Q: The target is a lipoprotein: MKAPAFGIAVLISLAALAGCQSSSKPGPGGLAFSSSKAALPTMERVALAANSCWFKSGDSSFKPYRLAPELNSYSGRPRILVVPGNNPGGRPLLVVHAEGNPAKVEAFGPLMGNSLGNRIATDVRRWADGQSDCNAKG

The starting nanobody, numbered sequentially along its chain, is: QVQLQESGGGLVQAGGSLRLSCAASGSDISLYSVTWYRQAPGKQREWVATMSSTGETFYASSVEGRFTLSRDNAKNTVYLQMNSLKPEDTAVYYCNLTYLDKQYWGQGTQVTVSS

In silico complex, binder last:
Amino acid sequence: MKAPAFGIAVLISLAALAGCQSSSKPGPGGLAFSSSKAALPTMERVALAANSCWFKSGDSSFKPYRLAPELNSYSGRPRILVVPGNNPGGRPLLVVHAEGNPAKVEAFGPLMGNSLGNRIATDVRRWADGQSDCNAKG
Amino acid sequence: QVQLQESGGGLVQAGGSLRLSCAASGSDISLYSVTWYRQAPGKQREWVATMSSTGETFYASSVEGRFTLSRDNAKNTVYLQMNSLKPEDTAVYYCNLTYLDKQYWGQGTQVTVSS
């Protein structure tokens, strides 16, 4: 076997094992909680904060995605979607919606199943609670 | 205390059907967002479908039109009807119940689709 190419591939494999596989950590699988406000004002606040903190901030975790707010809903369930950035008309990767007063907030989709889902849960809860900062305080 | 029991997995030929059950006890399942995930060996956990607490259903594109969620509140159970099964549907299927900052996971039920 030719040592140079094989040796480089082994080093890349070690880096992949140590670094790249950390994204395989499990997520919460879902999010649900009650807000103190009605569904629309809750989701307006979540949408503004998500736009600012996940997308306009240049956060690398969200660079592959885009935000699609759908706050004007006849069903009384305002929502935001996170969609693939290269196919924004495609299948949503995250749905966050709310209903009622006080609002019941729920989040689900593929992103809730991996480690990014833990951050999504913390951020959405913080923003629905009335905070606008991009970093968790706890 | 909330407990859940998954059932209905098994071995089936391609093109066949299975119905998975996610039965809850200790709480009313209609309070929960119920999500099915699946995981094949060596792969990341894949979202399959969600029934929101209000009864709306959402499906991954890979299963839409073949899989159907339903809920029977009298039996406190959510079902995943899986039709037109394919070998790529082979996985351990997990039910997740989510309510009030808590998530509950089952132990999973194996689905094996032979070609």
């Amino acid at each position: 076997m030719k040592a140079p190419a094989f040796g480089i591939a082994v080093l890349i494999s070690l880096a992949a094992l140590a670094g790249c596989q950390s994204s395989s950590k499990p997520g919460p699988g879902g999010l649900a909680f009650s807000s103190s406000k009605a569904a629309l004002p809750t989701m307006e606040r979540v949408a503004l904060a998500a736009n600012s903190c996940w997308f306009k901030s240049g956060d690398s975790s969200f660079k592959p995605y885009r935000l699609a707010p759908e706050l004007n809903s006849y069903s009384g369930r305002p929502r935001i979607l996170v969609v693939p950035g290269n196919n924004p008309g495609g299948r949503p990767l995250l749905v966050v919606h709310a209903e009622g007063n006080p609002a019941k907030v729920e989040a689900f989709g593929p992103l809730m199943g991996n480690s990014l889902g833990n951050r999504i849960a913390t951020d959405v809860r913080r923003w629905a609670d009335g905070q606008s900062d991009c970093n968790a305080k706890g | 205390q909330v407990q859940l029991q998954e059932s209905g997995g098994g071995l089936v030929q391609a093109g066949g059907s299975l119905r998975l059950s996610c039965a809850a006890s200790g709480s009313d399942i209609s309070l929960y967002s119920v999500t099915w995930y699946r995981q094949a060996p060596g792969k990341q956990r894949e979202w399959v479908a969600t029934m929101s607490s209000t009864g709306e259903t959402f499906y991954a594109s890979s299963v839409e039109g073949r899989f159907t969620l339903s809920r029977d509140n009298a039996k406190n159970t959510v079902y995943l009807q899986m039709n037109s099964l394919k070998p790529e549907d082979t996985a351990v299927y997990y039910c997740n119940l989510t309510y009030l900052d808590k998530q509950y996971w089952g132990q999973g039920t194996q689905v094996t689709v032979s070609s």

A: All structures and mutation effects here are computed predictions, not measurements.

Q: Which direction does binding move with p.Thr50Lys/p.Ser53Thr?

A: Sharply downward, by prediction. In the binder's CDR2, Thr50 rests against target Phe108, and Ser53 hydrogen-bonds to target Lys104 and Glu106. The variant has no reliable pose. A long, charged lysine may suit the aromatic ring poorly, or threonine's methyl may crowd those bonds.

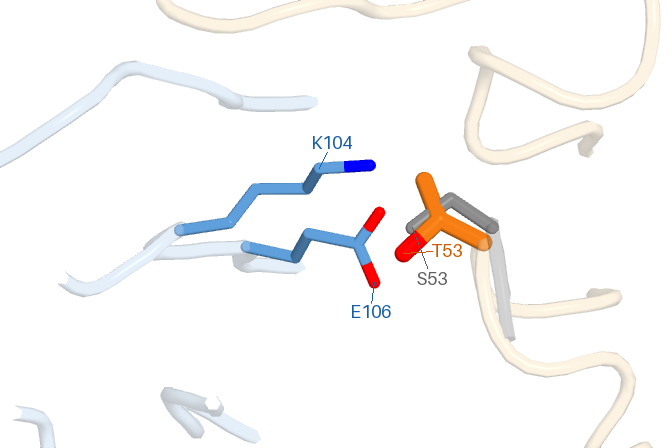
Mutation p.Ser53Thr overlaid on the earlier pose near target Lys104 and Glu106, with the old side chain gray, the new orange and the target blue. Dashes in these pictures mark polar contacts in a single prediction; a bond that most other predictions lack is treated as absent in the text.

Q: How does p.Leu31Asp affect the favourability of binding?

A: It is predicted to go down. This CDR1 leucine only grazes target Lys104. Aspartate might seem a natural partner for lysine, but no dependable pose emerges, and the contacts do not explain why.

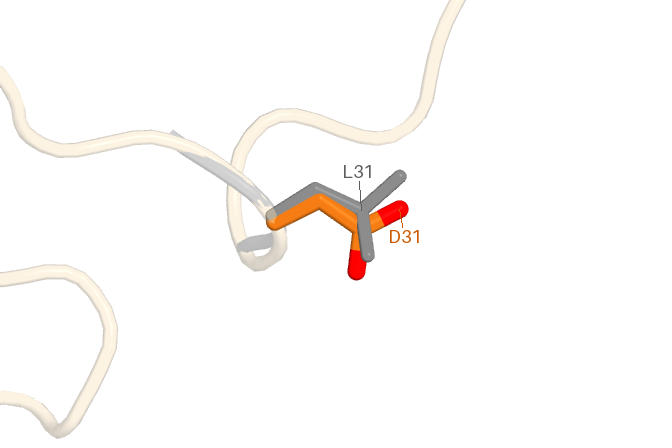
Mutation p.Leu31Asp overlaid on the earlier pose, with no target residue close enough to draw.

Q: Gain, loss or no change from p.Thr54Ser/p.Phe58Tyr?

A: A predicted gain, and both CDR2 mutations carry forward. Position 54 still just brushes target Arg77 and Glu99. Tyr58 keeps the ring against target Phe108 and also reaches target Val95, while binder Ser52 now meets Phe108 too. Fuller packing may help, though neither mutation can be credited alone.

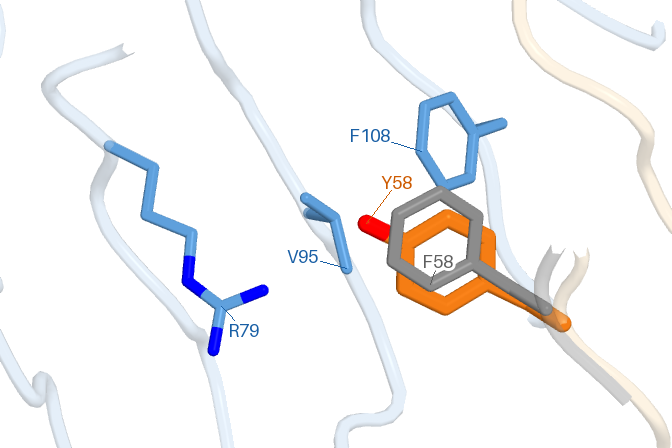
Mutation p.Phe58Tyr with target Arg79, Val95 and Phe108.

Q: Does p.Ser52Thr/p.Tyr99Asn outperform the best design so far?

A: No, it is predicted to underperform badly. Binder Ser52 lies against target Phe108, and Tyr99 in CDR3 skims target Ala32. With no trustworthy pose, it is unclear whether the added methyl or the lost ring matters.

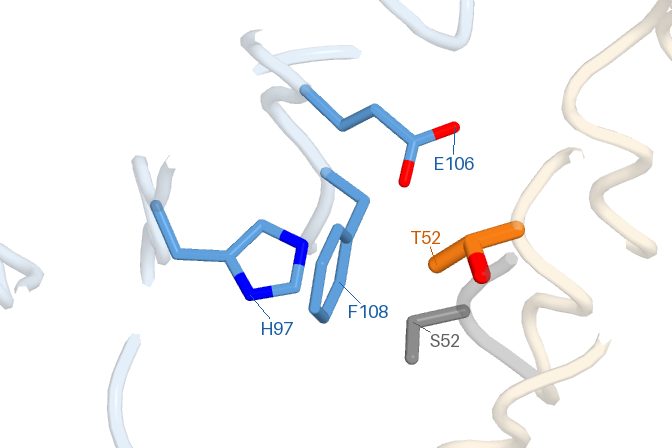
Mutation p.Ser52Thr with target His97, Glu106 and Phe108.

Q: Is p.Thr35Lys/p.Asp101Ser a gain, a loss or neutral?

A: A large predicted loss, with no settled pose. Binder Asp101 pairs its backbone with target Ala32 and forms a salt bridge with target Arg125, which serine cannot replace. Lysine may also be too long for position 35, where threonine lightly touches target Gly29.

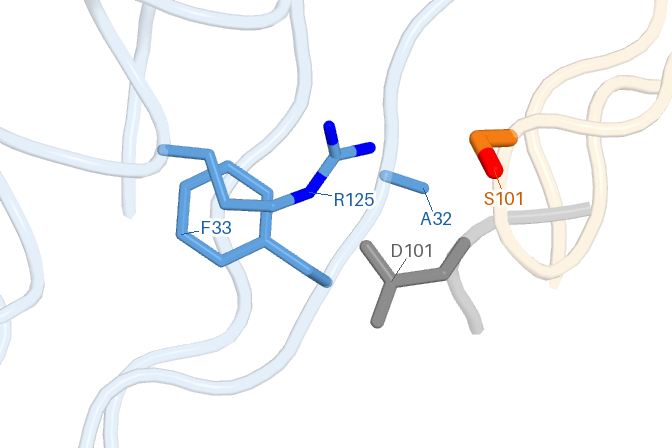
Mutation p.Asp101Ser overlaid on the earlier pose near target Ala32, Phe33 and Arg125.

Q: Which way does binding move with p.Ser33Val/p.Ser53Met?

A: Steeply downward in the prediction, leaving the pose uncertain. Binder Ser33 has only glancing contact with target Glu106 and Phe108. Methionine at 53 lacks the hydroxyl that bonds to target Lys104 and Glu106, a plausible cost, though the two effects are entangled.

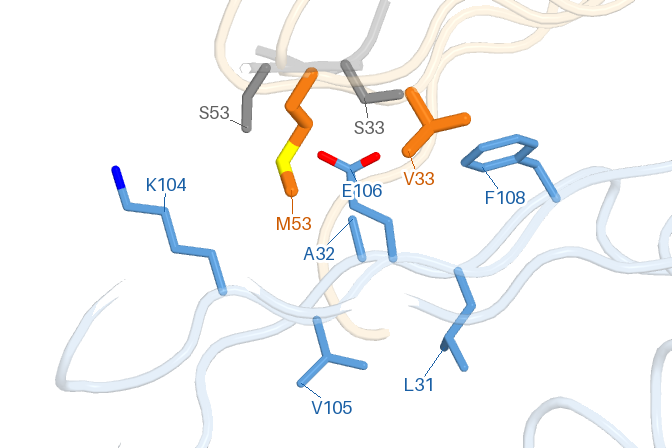
Mutations p.Ser33Val/p.Ser53Met with target Leu31, Ala32, Lys104, Val105, Glu106 and Phe108.

Q: How does binding respond to p.Leu31Asp/p.Tyr99Asn?

A: Its predicted favourability drops greatly, and no firm pose appears. Both mutations swap a large, mostly nonpolar side chain for a small polar one. The originals scarcely touch target Lys104 and Ala32 respectively, so contacts explain little.

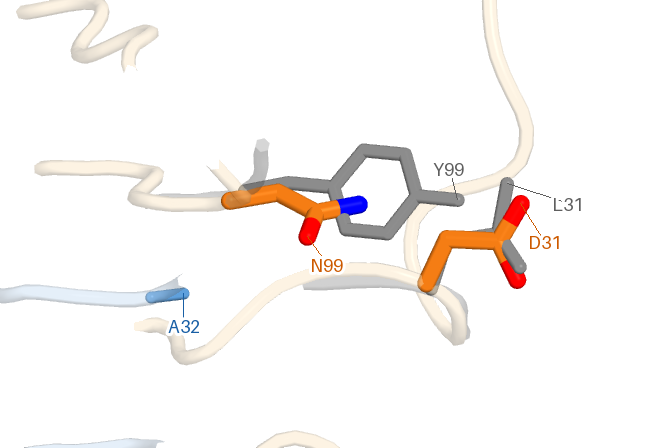
Mutations p.Leu31Asp/p.Tyr99Asn overlaid on the earlier pose near target Ala32.

Q: Gain, loss or no change from p.Ser52Thr/p.Thr98Ala?

A: A large predicted gain, and both are kept. Thr52 stays against target Phe108. In CDR3, Ala98 retains contact with target Gly30 and Leu31 but gives up Ala32. Binder Leu100 now pairs backbones with that Ala32, Asn96 bonds to the Gly30 backbone, and Asp101 packs against target Arg125. The smaller alanine may let the loop settle closer, although threonine 52 could contribute too.

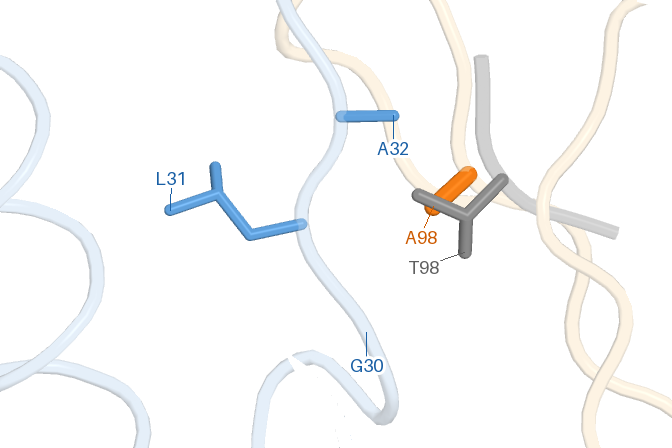
Mutation p.Thr98Ala with target Gly30, Leu31 and Ala32.

Q: Does p.Ser53Glu/p.Gln103Leu beat the best design so far?

A: No, it is predicted to fall far short, without a credible pose. Binder Ser53 bonds to target Glu106, which another glutamate could repel. Binder Gln103 lies on target Pro28 and bonds to the Gly30 backbone, something leucine's side chain cannot do.

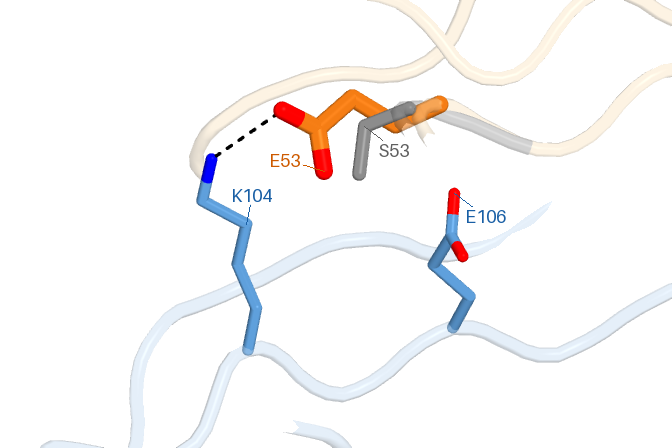
Mutation p.Ser53Glu with target Lys104 and Glu106.

Q: How would you label p.Tyr99Asn alone?

A: A large predicted loss. Tyrosine skims target Ala32, and asparagine skims Ala32 and Lys104, so the contacts offer no explanation. The ring may support the shape of CDR3. This mutation could account for much of the loss in the earlier pairs containing it.

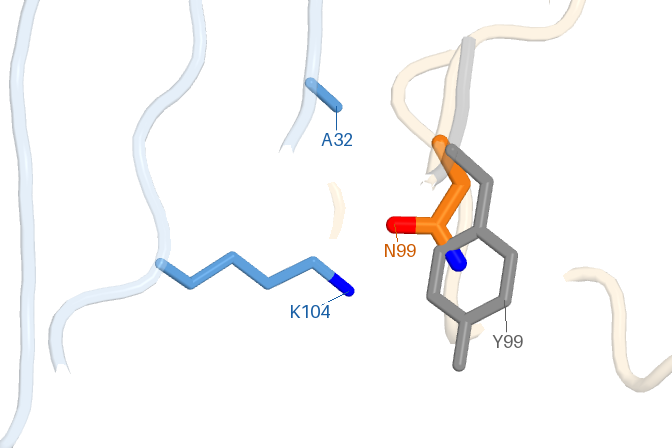
Mutation p.Tyr99Asn with target Ala32 and Lys104.

Q: Where does binding go with p.Tyr58Phe/p.Tyr99Arg?

A: Far downward, by prediction, with no reliable pose. Phenylalanine preserves the ring that faces target Phe108, whereas arginine removes the one beside target Ala32. Given the asparagine result, position 99 is the likelier cause.

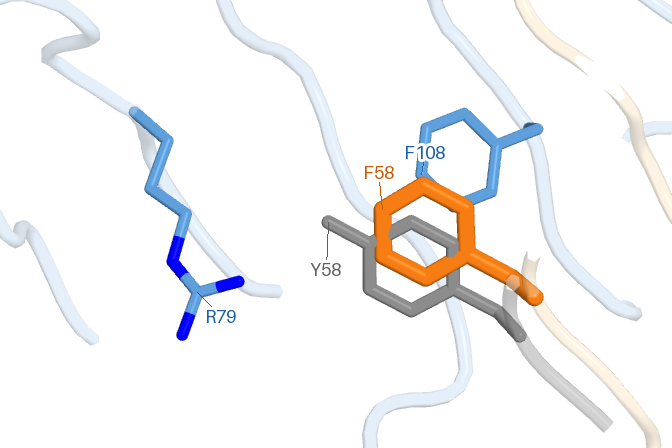
Mutation p.Tyr58Phe with target Arg79 and Phe108.

Q: How is the favourability of binding affected by p.Ser33Val?

A: It is predicted to rise greatly, and the valine stays. Serine grazes target Glu106, while valine packs against it, probably filling spare room. The gain comes despite binder Tyr37 and Asn96 losing hydrogen bonds to the backbone at target Gly113 and Gly30. This suggests methionine 53 caused the earlier pair's loss, though the background differed.

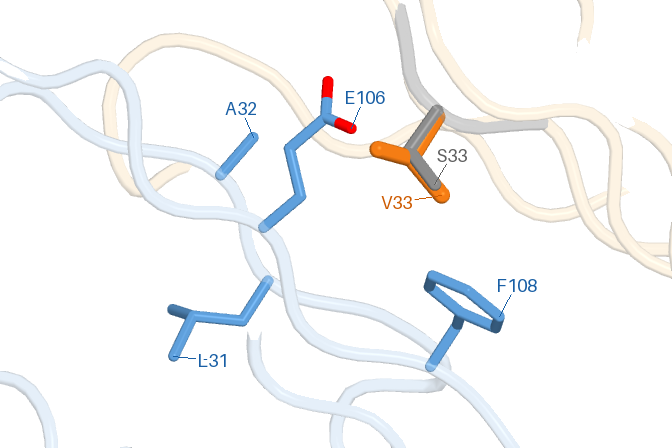
Mutation p.Ser33Val, with the old binder overlaid on the new pose, near target Leu31, Ala32, Glu106 and Phe108.

Q: Gain, loss or no change from p.Thr35Ser/p.Gln103Met?

A: Essentially no predicted change, so neither is kept. Ser35 brushes target Gly29 as threonine does, and Met103 lies on target Pro28 like glutamine. Binder Asn96 regains its bond to target Gly30 without evident benefit.

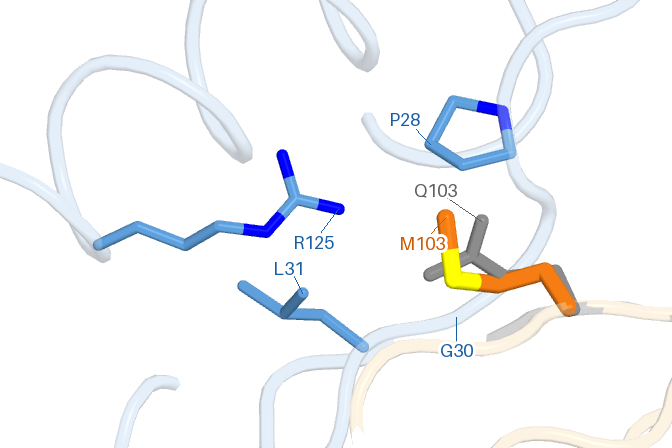
Mutation p.Gln103Met with target Pro28, Gly30, Leu31 and Arg125.

Q: Does p.Ser53Leu/p.Leu100Ile outperform the best design so far?

A: No, it is predicted to do much worse, and the pose shifts. Leu53 packs against target Ala32 and Glu106 and keeps its backbone bond, but serine's side-chain bonds to Lys104 and Glu106 vanish. Ile100 still pairs with Ala32 and adds contact with target Phe33. Binder Tyr99 also presses on Ala32, while Asp101 loses its backbone pairing there. Extra packing apparently cannot replace the lost hydrogen bonds.

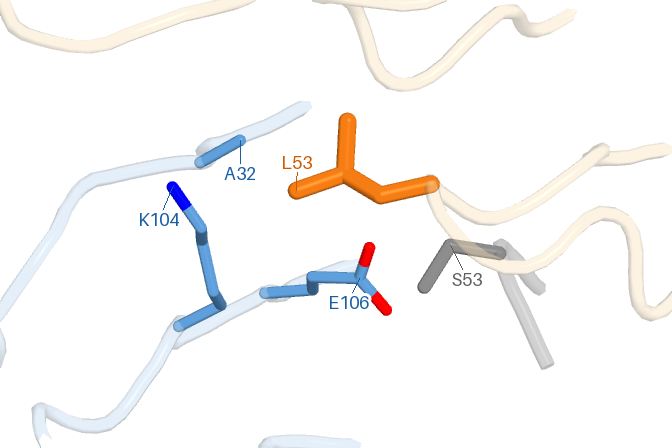
Mutation p.Ser53Leu with target Ala32, Lys104 and Glu106.

Q: Is p.Tyr59Gln/p.Tyr104Arg a gain, a loss or neutral?

A: Neutral by prediction, so neither carries forward. Binder position 59 only grazes target Arg91 either way, and 104 has no lasting target contact, which may explain the tolerance. Binder Thr52 picks up contact with target His97 to no clear effect.

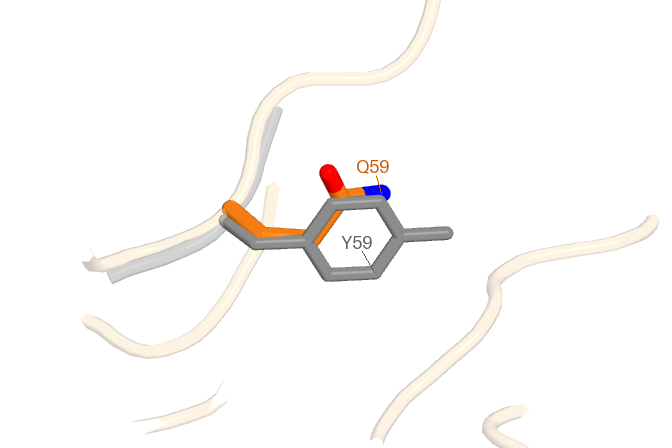
Mutation p.Tyr59Gln, with no target residue close enough to draw.

Q: Which design is best overall?

A: The one carrying p.Ser33Val/p.Ser52Thr/p.Thr54Ser/p.Phe58Tyr/p.Thr98Ala, predicted to bind far better than the start, with a confidently modelled interface: QVQLQESGGGLVQAGGSLRLSCAASGSDISLYVVTWYRQAPGKQREWVATMTSSGETYYASSVEGRFTLSRDNAKNTVYLQMNSLKPEDTAVYYCNLAYLDKQYWGQGTQVTVSS

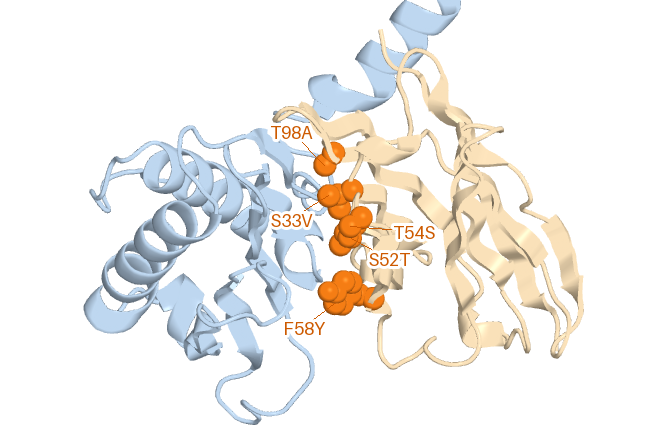
The final complex, target pale blue and binder pale orange, with side chains that differ from the start as orange spheres.

Q: What does this target want from a binder?

A: The predictions favour close packing by modest side chains around specific polar contacts. Binder Thr50, Thr52 and aromatic Tyr58 gather on target Phe108, and a compact hydrophobic Val33 meets target Glu106. The small hydroxyl of binder Ser53 bonds to target Lys104 and Glu106.

Along target Pro28 to Ala32, the favoured CDR3 has a small Ala98 and hydrogen bonds to the backbone from Asn96, Leu100 and Asp101. Acidic binder residues Asp101, Glu56 and Glu64 pair with target Arg125, Arg77 and Arg91 respectively. Framework aromatics Tyr37, Trp47 and Trp105 cover the target's glycine- and proline-rich stretches, though they are not varied here.

The predictions disfavour enlarging binder Ser53, since every such variant loses heavily, albeit always alongside another mutation. Lysine at 35 or 50 and loss of the charge at 101 are likewise suspect. They also argue against aspartate at binder 31 and against replacing Tyr99 with asparagine or arginine, even though both positions make little contact with the target.